The target is a DNA-binding response regulator of the NarL/FixJ family from Actinomycetes, possibly just one domain of it. The site is mostly helical, with charged side chains beside a loop whose backbone is open to hydrogen bonding. The binder is an antibody Fv, made of VH and VL chains.

Target sequence: MASLTERETEVLACLGEGMTNGQIAGRLCLSEATVKGHVSRLLEKLGCDNRTRAGLLAYEAGLR

Starting design: VH: EVQLVESGGGVVQPGRSLRLSCAASEFTEDDLSSHWVRQAPGKGLEWVALISQVFGNTYYADSVKGRFTISRDNSKNTLYLQMNSLRAEDTAVYYCARYFIIDEDEGEITEVWGQGTTVTVSS VL: EIVMTQSPAFMSATPGDKVNISCKASQDIEDFLNWYQQKPGEAAIFIIQEASILAPGISPRFSGSGYGTDFTLTINNIESEDAAYYFCLQDKNLVRTFGGGTKVEIK

Nothing here is measured: the structures and effects on binding are computed predictions, best read as plausible guesses. Numbering runs sequentially along each chain, without an antibody scheme. Binder residues are marked VH or VL, and unmarked residues belong to the target.

At the start, CDR-H2 follows the target's backbone from Lys45 to Gly47, while VL makes salt bridges to Lys36, Arg41 and Glu44. Each mutant is built from, and compared with, the best design so far, called the incumbent.

## Mutant 1: CDR-H2 and a CDR-L1 acid

The substitutions are VH glutamine 53 to glutamate, VH tyrosine 59 to arginine and VL glutamate 30 to glycine. VH Gln53 hydrogen-bonds to Ser3 and the Lys45 backbone, VH Tyr59 bonds to the Gly47 backbone and rests on Asp49, and VL Glu30 pairs with Lys36.

The mutant scores below the incumbent. Its placement on the target is uncertain, so the loss cannot be traced to any one contact.

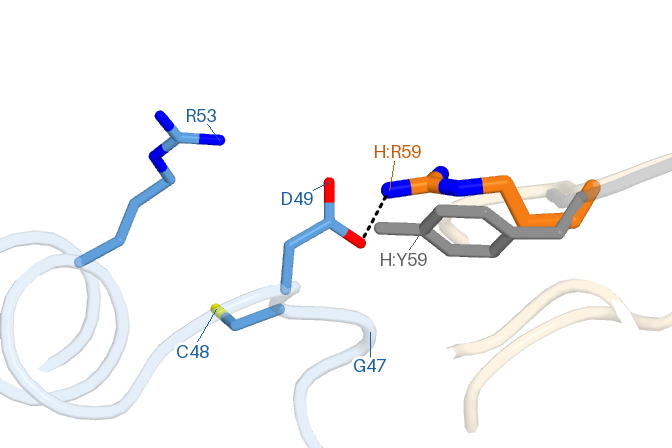
VH tyrosine 59 to arginine near Gly47, Asp49 and Arg53, with the old side chain gray, the new one orange and target residues blue. Dashes in these pictures mark polar contacts in a single prediction; the discussion ignores those that don't recur across predictions.

## Mutant 2: Tyrosine in CDR-L3

The only substitution is VL arginine 96 to tyrosine. The arginine forms a salt bridge with Glu44.

This scores far below the incumbent, and no reliable binding mode emerges. A neutral ring cannot replace the positive charge, which suggests that the salt bridge anchors the interface.

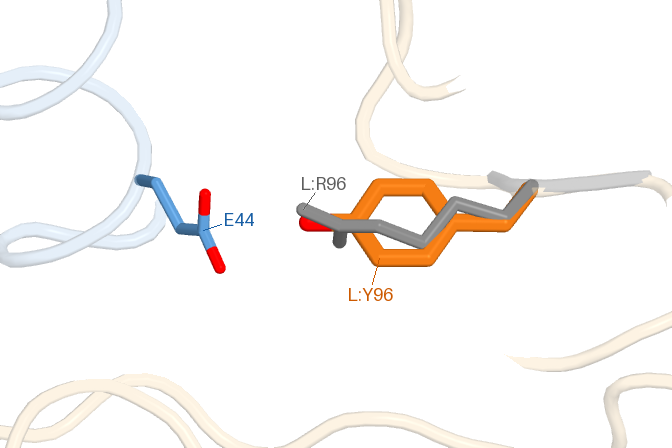
VL tyrosine 96 replacing arginine beside Glu44, with the mutant overlaid on the earlier pose.

## Mutant 3: Side-chain size in three loops

This mutant combines VH serine 33 to glycine, VH glutamate 104 to aspartate and VL leucine 94 to tyrosine. VH Ser33 hydrogen-bonds to Glu44, VH Glu104 bonds to Thr5 and touches Arg7, and VL Leu94 nestles against Glu44 and the Gly47 to Asp49 loop.

Together they score below the incumbent, leaving the pose unresolved. Losing the serine hydroxyl or crowding the loop with tyrosine could each be responsible.

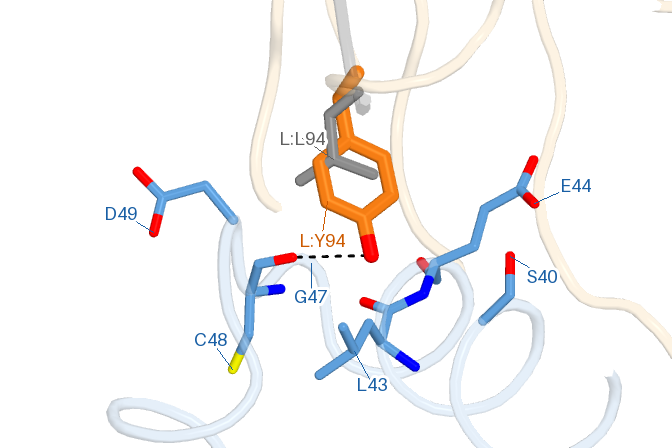
VL leucine 94 to tyrosine among Glu44, Gly47, Cys48 and Asp49.

## Mutant 4: VL framework and CDR-L3

VL glutamine 49 to arginine accompanies VL arginine 96 to tryptophan. The framework glutamine has no consistent target contact, while VL Arg96 pairs with Glu44.

The pair scores below the incumbent. There is no trustworthy pose to inspect, but the result again fits a need for positive charge opposite Glu44.

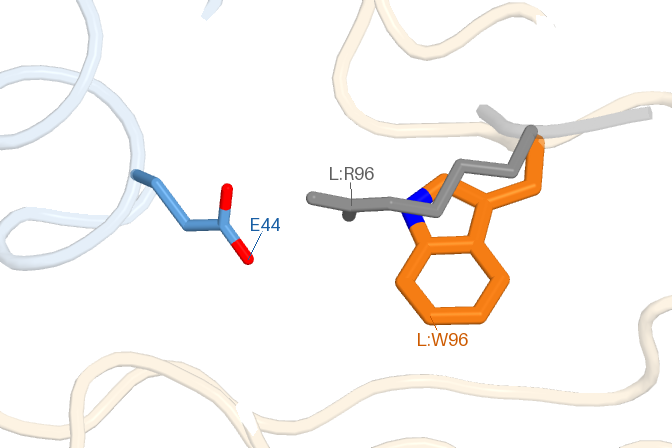
VL arginine 96 to tryptophan beside Glu44.

## Mutant 5: Around the target's Gly47

In VH, the substitutions are asparagine 57 to aspartate, tyrosine 59 to asparagine and tyrosine 99 to glycine. VH Asn57 hydrogen-bonds to the backbone of Leu46 and Gly47, VH Tyr59 covers Gly47 and Asp49, and VH Tyr99 in CDR-H3 grazes Glu44.

The combination scores below the incumbent and cannot be placed with confidence. Both mutants that replace VH Tyr59 lose ground, hinting that its reach matters, though neither isolates it.

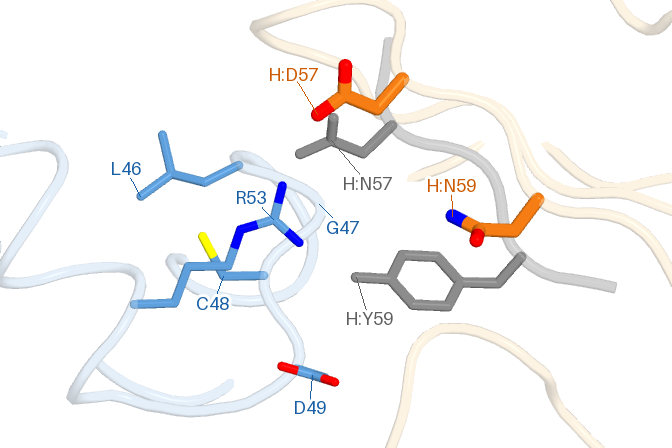
VH asparagine 57 to aspartate and VH tyrosine 59 to asparagine near Leu46, Gly47 and Asp49.

## Mutant 6: A ring in CDR-H2

Here the change is VH valine 54 to tyrosine. The valine lies against Lys45 and Leu46, and its backbone hydrogen-bonds to that of Lys45.

It scores about level with the incumbent and is not kept. The tyrosine preserves those contacts and reaches Ala2, Ser3 and Leu4. CDR-H3 picks up contacts with His38 and Arg41, while VH Tyr59 leaves Asp49. There seems to be room for a ring, but touching the possibly mobile N-terminus may be worth little.

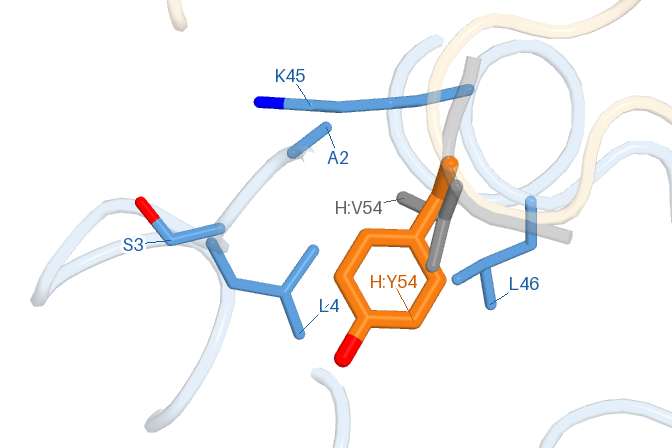
VH valine 54 to tyrosine beside Ala2, Ser3, Leu4, Lys45 and Leu46.

## Mutant 7: Polar groups in CDR-H2 and CDR-H3

VH takes three substitutions: asparagine 57 to arginine, isoleucine 101 to tyrosine and aspartate 105 to asparagine. VH Asn57 bonds to the Leu46 and Gly47 backbone, whereas VH Ile101 only brushes Glu8, and VH Asp105 skims His38.

The result is roughly a tie, so the incumbent stays. VH Tyr101 hydrogen-bonds to Arg41, and VH Asn105 remains peripheral. VH Arg57 touches Gly47 without the backbone bonds, and VH Ser52 loses its bond to Leu46. Gains and losses may cancel.

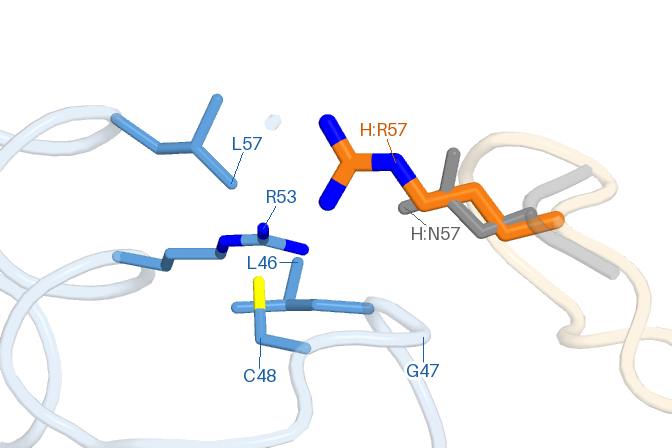
VH asparagine 57 to arginine near Leu46, Gly47 and Arg53.

## Mutant 8: Shorter side chains in CDR-H3 and CDR-L1

VH glutamate 104 to aspartate is paired with VL phenylalanine 32 to alanine. The glutamate contacts Thr5 and Arg7, and the phenylalanine lies on Lys36 and Ser40.

Scoring about the same, the mutant does not displace the incumbent. VH Asp104 keeps the Thr5 hydrogen bond and adds one to the Arg7 backbone, while VH Asp105 gains a salt bridge to Arg7. VL Ala32 makes no lasting contact. Either the ring is dispensable or the CDR-H3 gains offset its loss.

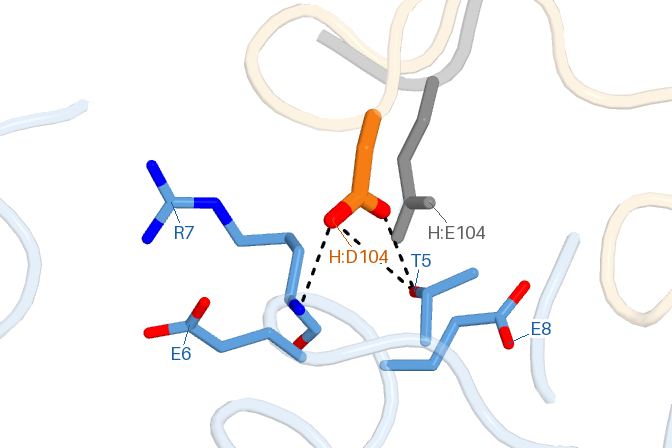
VH glutamate 104 to aspartate beside Thr5, Glu6, Arg7 and Glu8.

## Mutant 9: An amide in CDR-L1

The lone substitution is VL aspartate 31 to glutamine. Like its neighbor VL Glu30, the aspartate forms a salt bridge with Lys36.

This mutant scores above the incumbent and takes its place. VL Gln31 lies along Lys36 and hydrogen-bonds to the Ala33 backbone. Framework residue VL Tyr67 gains a bond to Lys36, as does the VH Asp105 backbone to His38. With VL Glu30 already supplying charge, a longer, neutral hydrogen-bond donor is probably more useful than another acid.

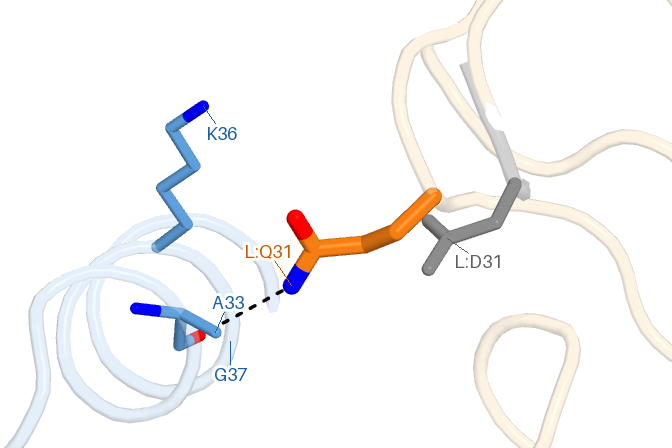
VL aspartate 31 to glutamine beside Ala33, Lys36 and Gly37.

## Mutant 10: Small residues across the VH loops

The VH substitutions are aspartate 31 to serine, asparagine 57 to alanine and glutamate 111 to serine. VH Asp31 grazes Lys45, VH Asn57 bonds to the Leu46 and Gly47 backbone, and VH Glu111 has no regular partner on the target.

The trio scores above the incumbent, and all three carry forward. VH Ala57 simply rests on Gly47, and neither serine adds a contact, so the contacts do not explain the gain. The asparagine's hydrogen bonds do appear dispensable.

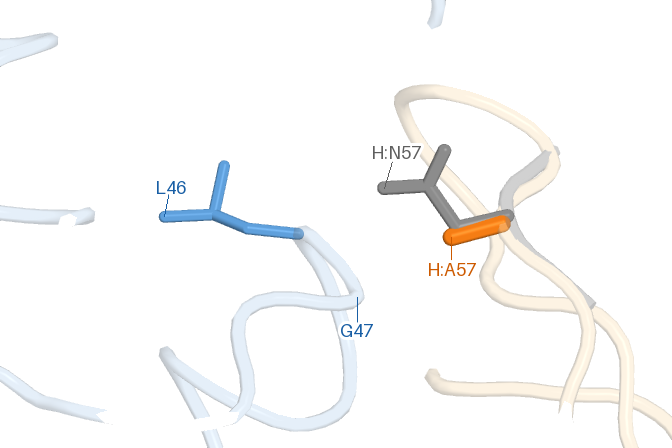
VH asparagine 57 to alanine beside Leu46 and Gly47.

## Mutant 11: Larger residues in CDR-H1 and CDR-H2

This time VH has leucine 32 to arginine, valine 54 to isoleucine and alanine 57 back to asparagine. VH Leu32 lies across Arg41, Glu44 and Lys45, VH Val54 meets Lys45 and Leu46, and VH Ala57 touches Gly47.

The mutant scores below the incumbent. VH Ile54 extends to Ser3 and Leu4, and VH Asn57 regains its backbone bonds. VH Arg32 pairs with Glu44 but also sits close to the positive Arg41, which loses a contact it had acquired with VH Ile109. Repulsion is a plausible cause, though the restored asparagine could contribute.

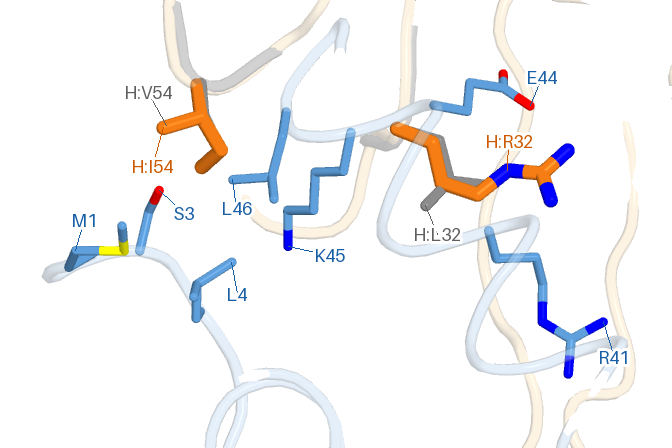
VH valine 54 to isoleucine and VH leucine 32 to arginine near Leu4, Arg41, Glu44, Lys45 and Leu46.

## Mutant 12: A longer acid in CDR-H3

VH aspartate 105 to glutamate is the sole change. In the incumbent, the aspartate makes a salt bridge with Arg7, and its backbone bonds to His38.

The two designs score much alike, and the aspartate stays. VH Glu105 gives up both interactions and merely skims His38, suggesting that they add little to predicted binding.

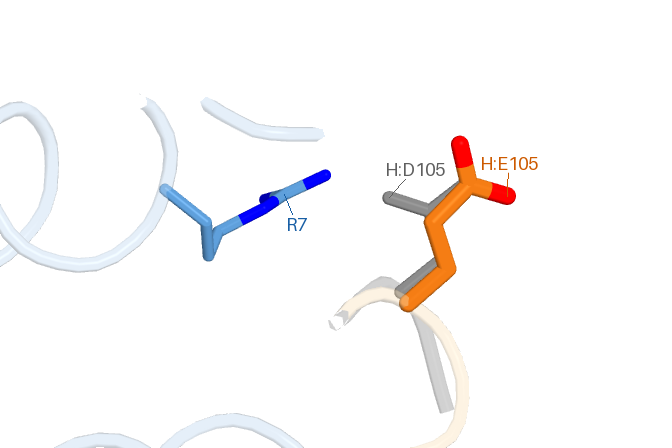
VH aspartate 105 to glutamate near Arg7.

## Mutant 13: Bulk in CDR-H1 and CDR-H3

The substitutions, all in VH, are serine 31 to lysine, serine 33 to tryptophan and glycine 107 to leucine. VH Ser31 brushes Lys45, VH Ser33 hydrogen-bonds to Glu44, and the VH Gly107 backbone bonds to Arg41.

This set scores far below the incumbent. The antibody adopts a different pose, with VH Lys31 on Ser40, VH Trp33 on Cys48 and Asp49, and VH Leu107 without a stable contact. Tryptophan probably cannot fit the serine's spot, although its effect is not isolated.

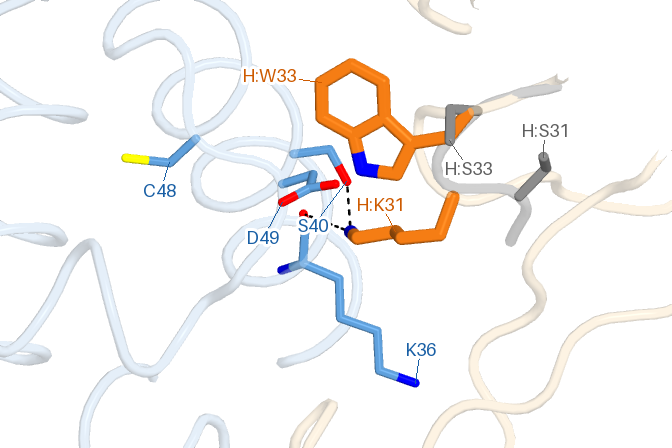
VH serine 33 to tryptophan and VH serine 31 to lysine near Lys36, Ser40, Cys48 and Asp49, with the earlier binder overlaid on the mutant's pose.

## Mutant 14: Opposite the target's Thr5 and Lys36

VH glutamate 104 to leucine joins VL glutamate 30 to asparagine and VL phenylalanine 32 to leucine. VH Glu104 bonds to Thr5 and touches Arg7, VL Glu30 pairs with Lys36, and VL Phe32 covers Lys36 and Ser40.

The mutant scores far below the incumbent, with no dependable pose. Since losing the phenylalanine is tolerated in mutant 8, removal of the acids is the likelier cause.

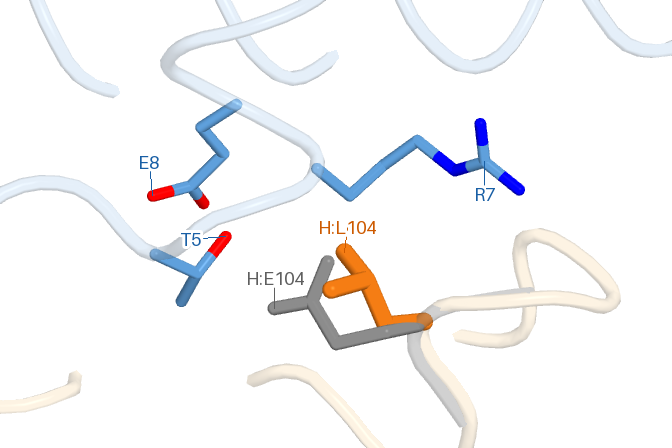
VH glutamate 104 to leucine near Thr5, Arg7 and Glu8, with the mutant overlaid on the earlier pose.

## Mutant 15: Leucine and proline in CDR-H3

VH isoleucine 101 to leucine comes with VH glycine 107 to proline. The isoleucine only grazes Glu8 and Arg41, while the glycine backbone hydrogen-bonds to Arg41.

The pair scores above the incumbent and is kept. VH Leu101 presses against Arg41, and VH Pro107 settles on Thr34, Gly37 and His38. Arg41 switches its salt bridge from VL Glu50 to VL Asp91, which also brings it near the like-charged VL Arg96. Closer packing and a stiffer loop may outweigh that repulsion, but neither substitution can be credited alone.

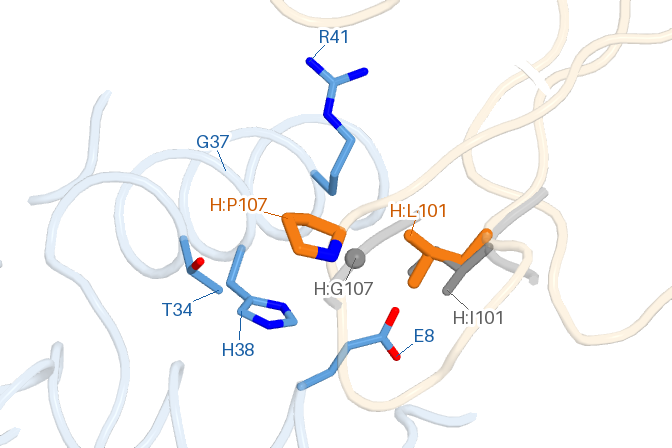
VH glycine 107 to proline and VH isoleucine 101 to leucine near Thr34, Gly37, His38 and Arg41.

## Mutant 16: Charge changes in both chains

This mutant carries VH glutamate 104 to asparagine, VL glutamine 31 to arginine and VL aspartate 91 to tyrosine. VH Glu104 now rests on Thr5, VL Gln31 contacts Ala33 and Lys36, and VL Asp91 in CDR-L3 pairs with Arg41.

It scores far below the incumbent, and its position on the target is unclear. Each substitution makes the binder more positive, which probably suits a surface bearing Arg7, Lys36 and Arg41 poorly.

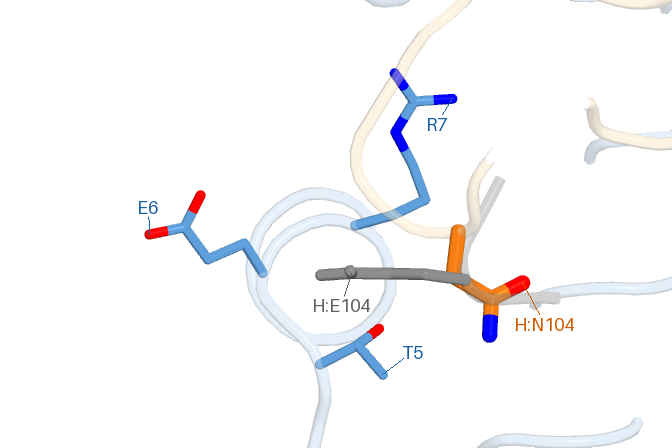
VH glutamate 104 to asparagine beside Thr5, Glu6 and Arg7.

## What this target wants

The best design is mutant 15, which scores far above the start and has a confidently predicted interface. It carries VL Gln31 along with VH Ser31, VH Ala57, VH Leu101, VH Pro107 and VH Ser111.

Final design: VH: EVQLVESGGGVVQPGRSLRLSCAASEFTEDSLSSHWVRQAPGKGLEWVALISQVFGATYYADSVKGRFTISRDNSKNTLYLQMNSLRAEDTAVYYCARYFLIDEDEPEITSVWGQGTTVTVSS VL: EIVMTQSPAFMSATPGDKVNISCKASQDIEQFLNWYQQKPGEAAIFIIQEASILAPGISPRFSGSGYGTDFTLTINNIESEDAAYYFCLQDKNLVRTFGGGTKVEIK

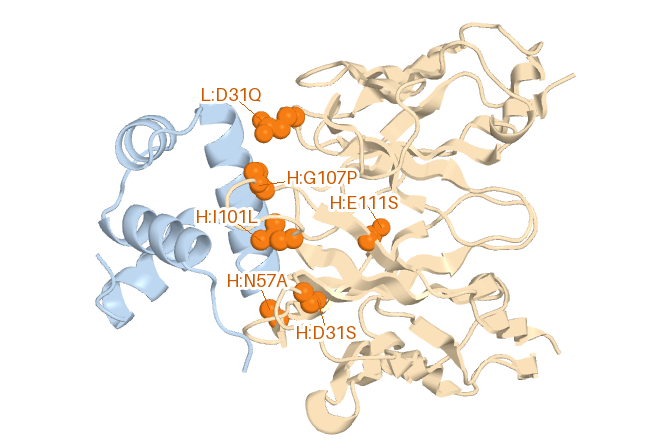
The final complex, with the target pale blue, the binder pale orange and side chains that differ from the start as orange spheres.

The predictions favor matching the charges along the target's helix. The clearest case is Glu44, met by a positive VL Arg96 and the small hydroxyl side chain of VH Ser33. Arg41 is served by an acid, VL Asp91, with aliphatic packing from VH Leu32, VH Leu101 and VH Ile109. At Lys36, the favored arrangement is an acid, VL Glu30, beside a neutral amide, VL Gln31.

Shape and backbone contacts supply the rest. VH Gln53 and VH Val54 bond through their main chain to Lys45, while a small VH Ala57, VH Tyr59 and VL Leu94 cover the Gly47 loop. VH Pro107 fits against the helix near Gly37, and an acid seems preferred at VH position 104, beside Thr5.

The predictions argue most directly against an aromatic replacement for VL Arg96. More tentatively, because the evidence comes from combined substitutions, they disfavor bulk at VH position 33 or VL position 94, replacing VH Tyr59, and removing acids or adding positive charge opposite Lys36 and Arg41. Extra contacts alone, such as those with the target's N-terminus, do not ensure better predicted binding.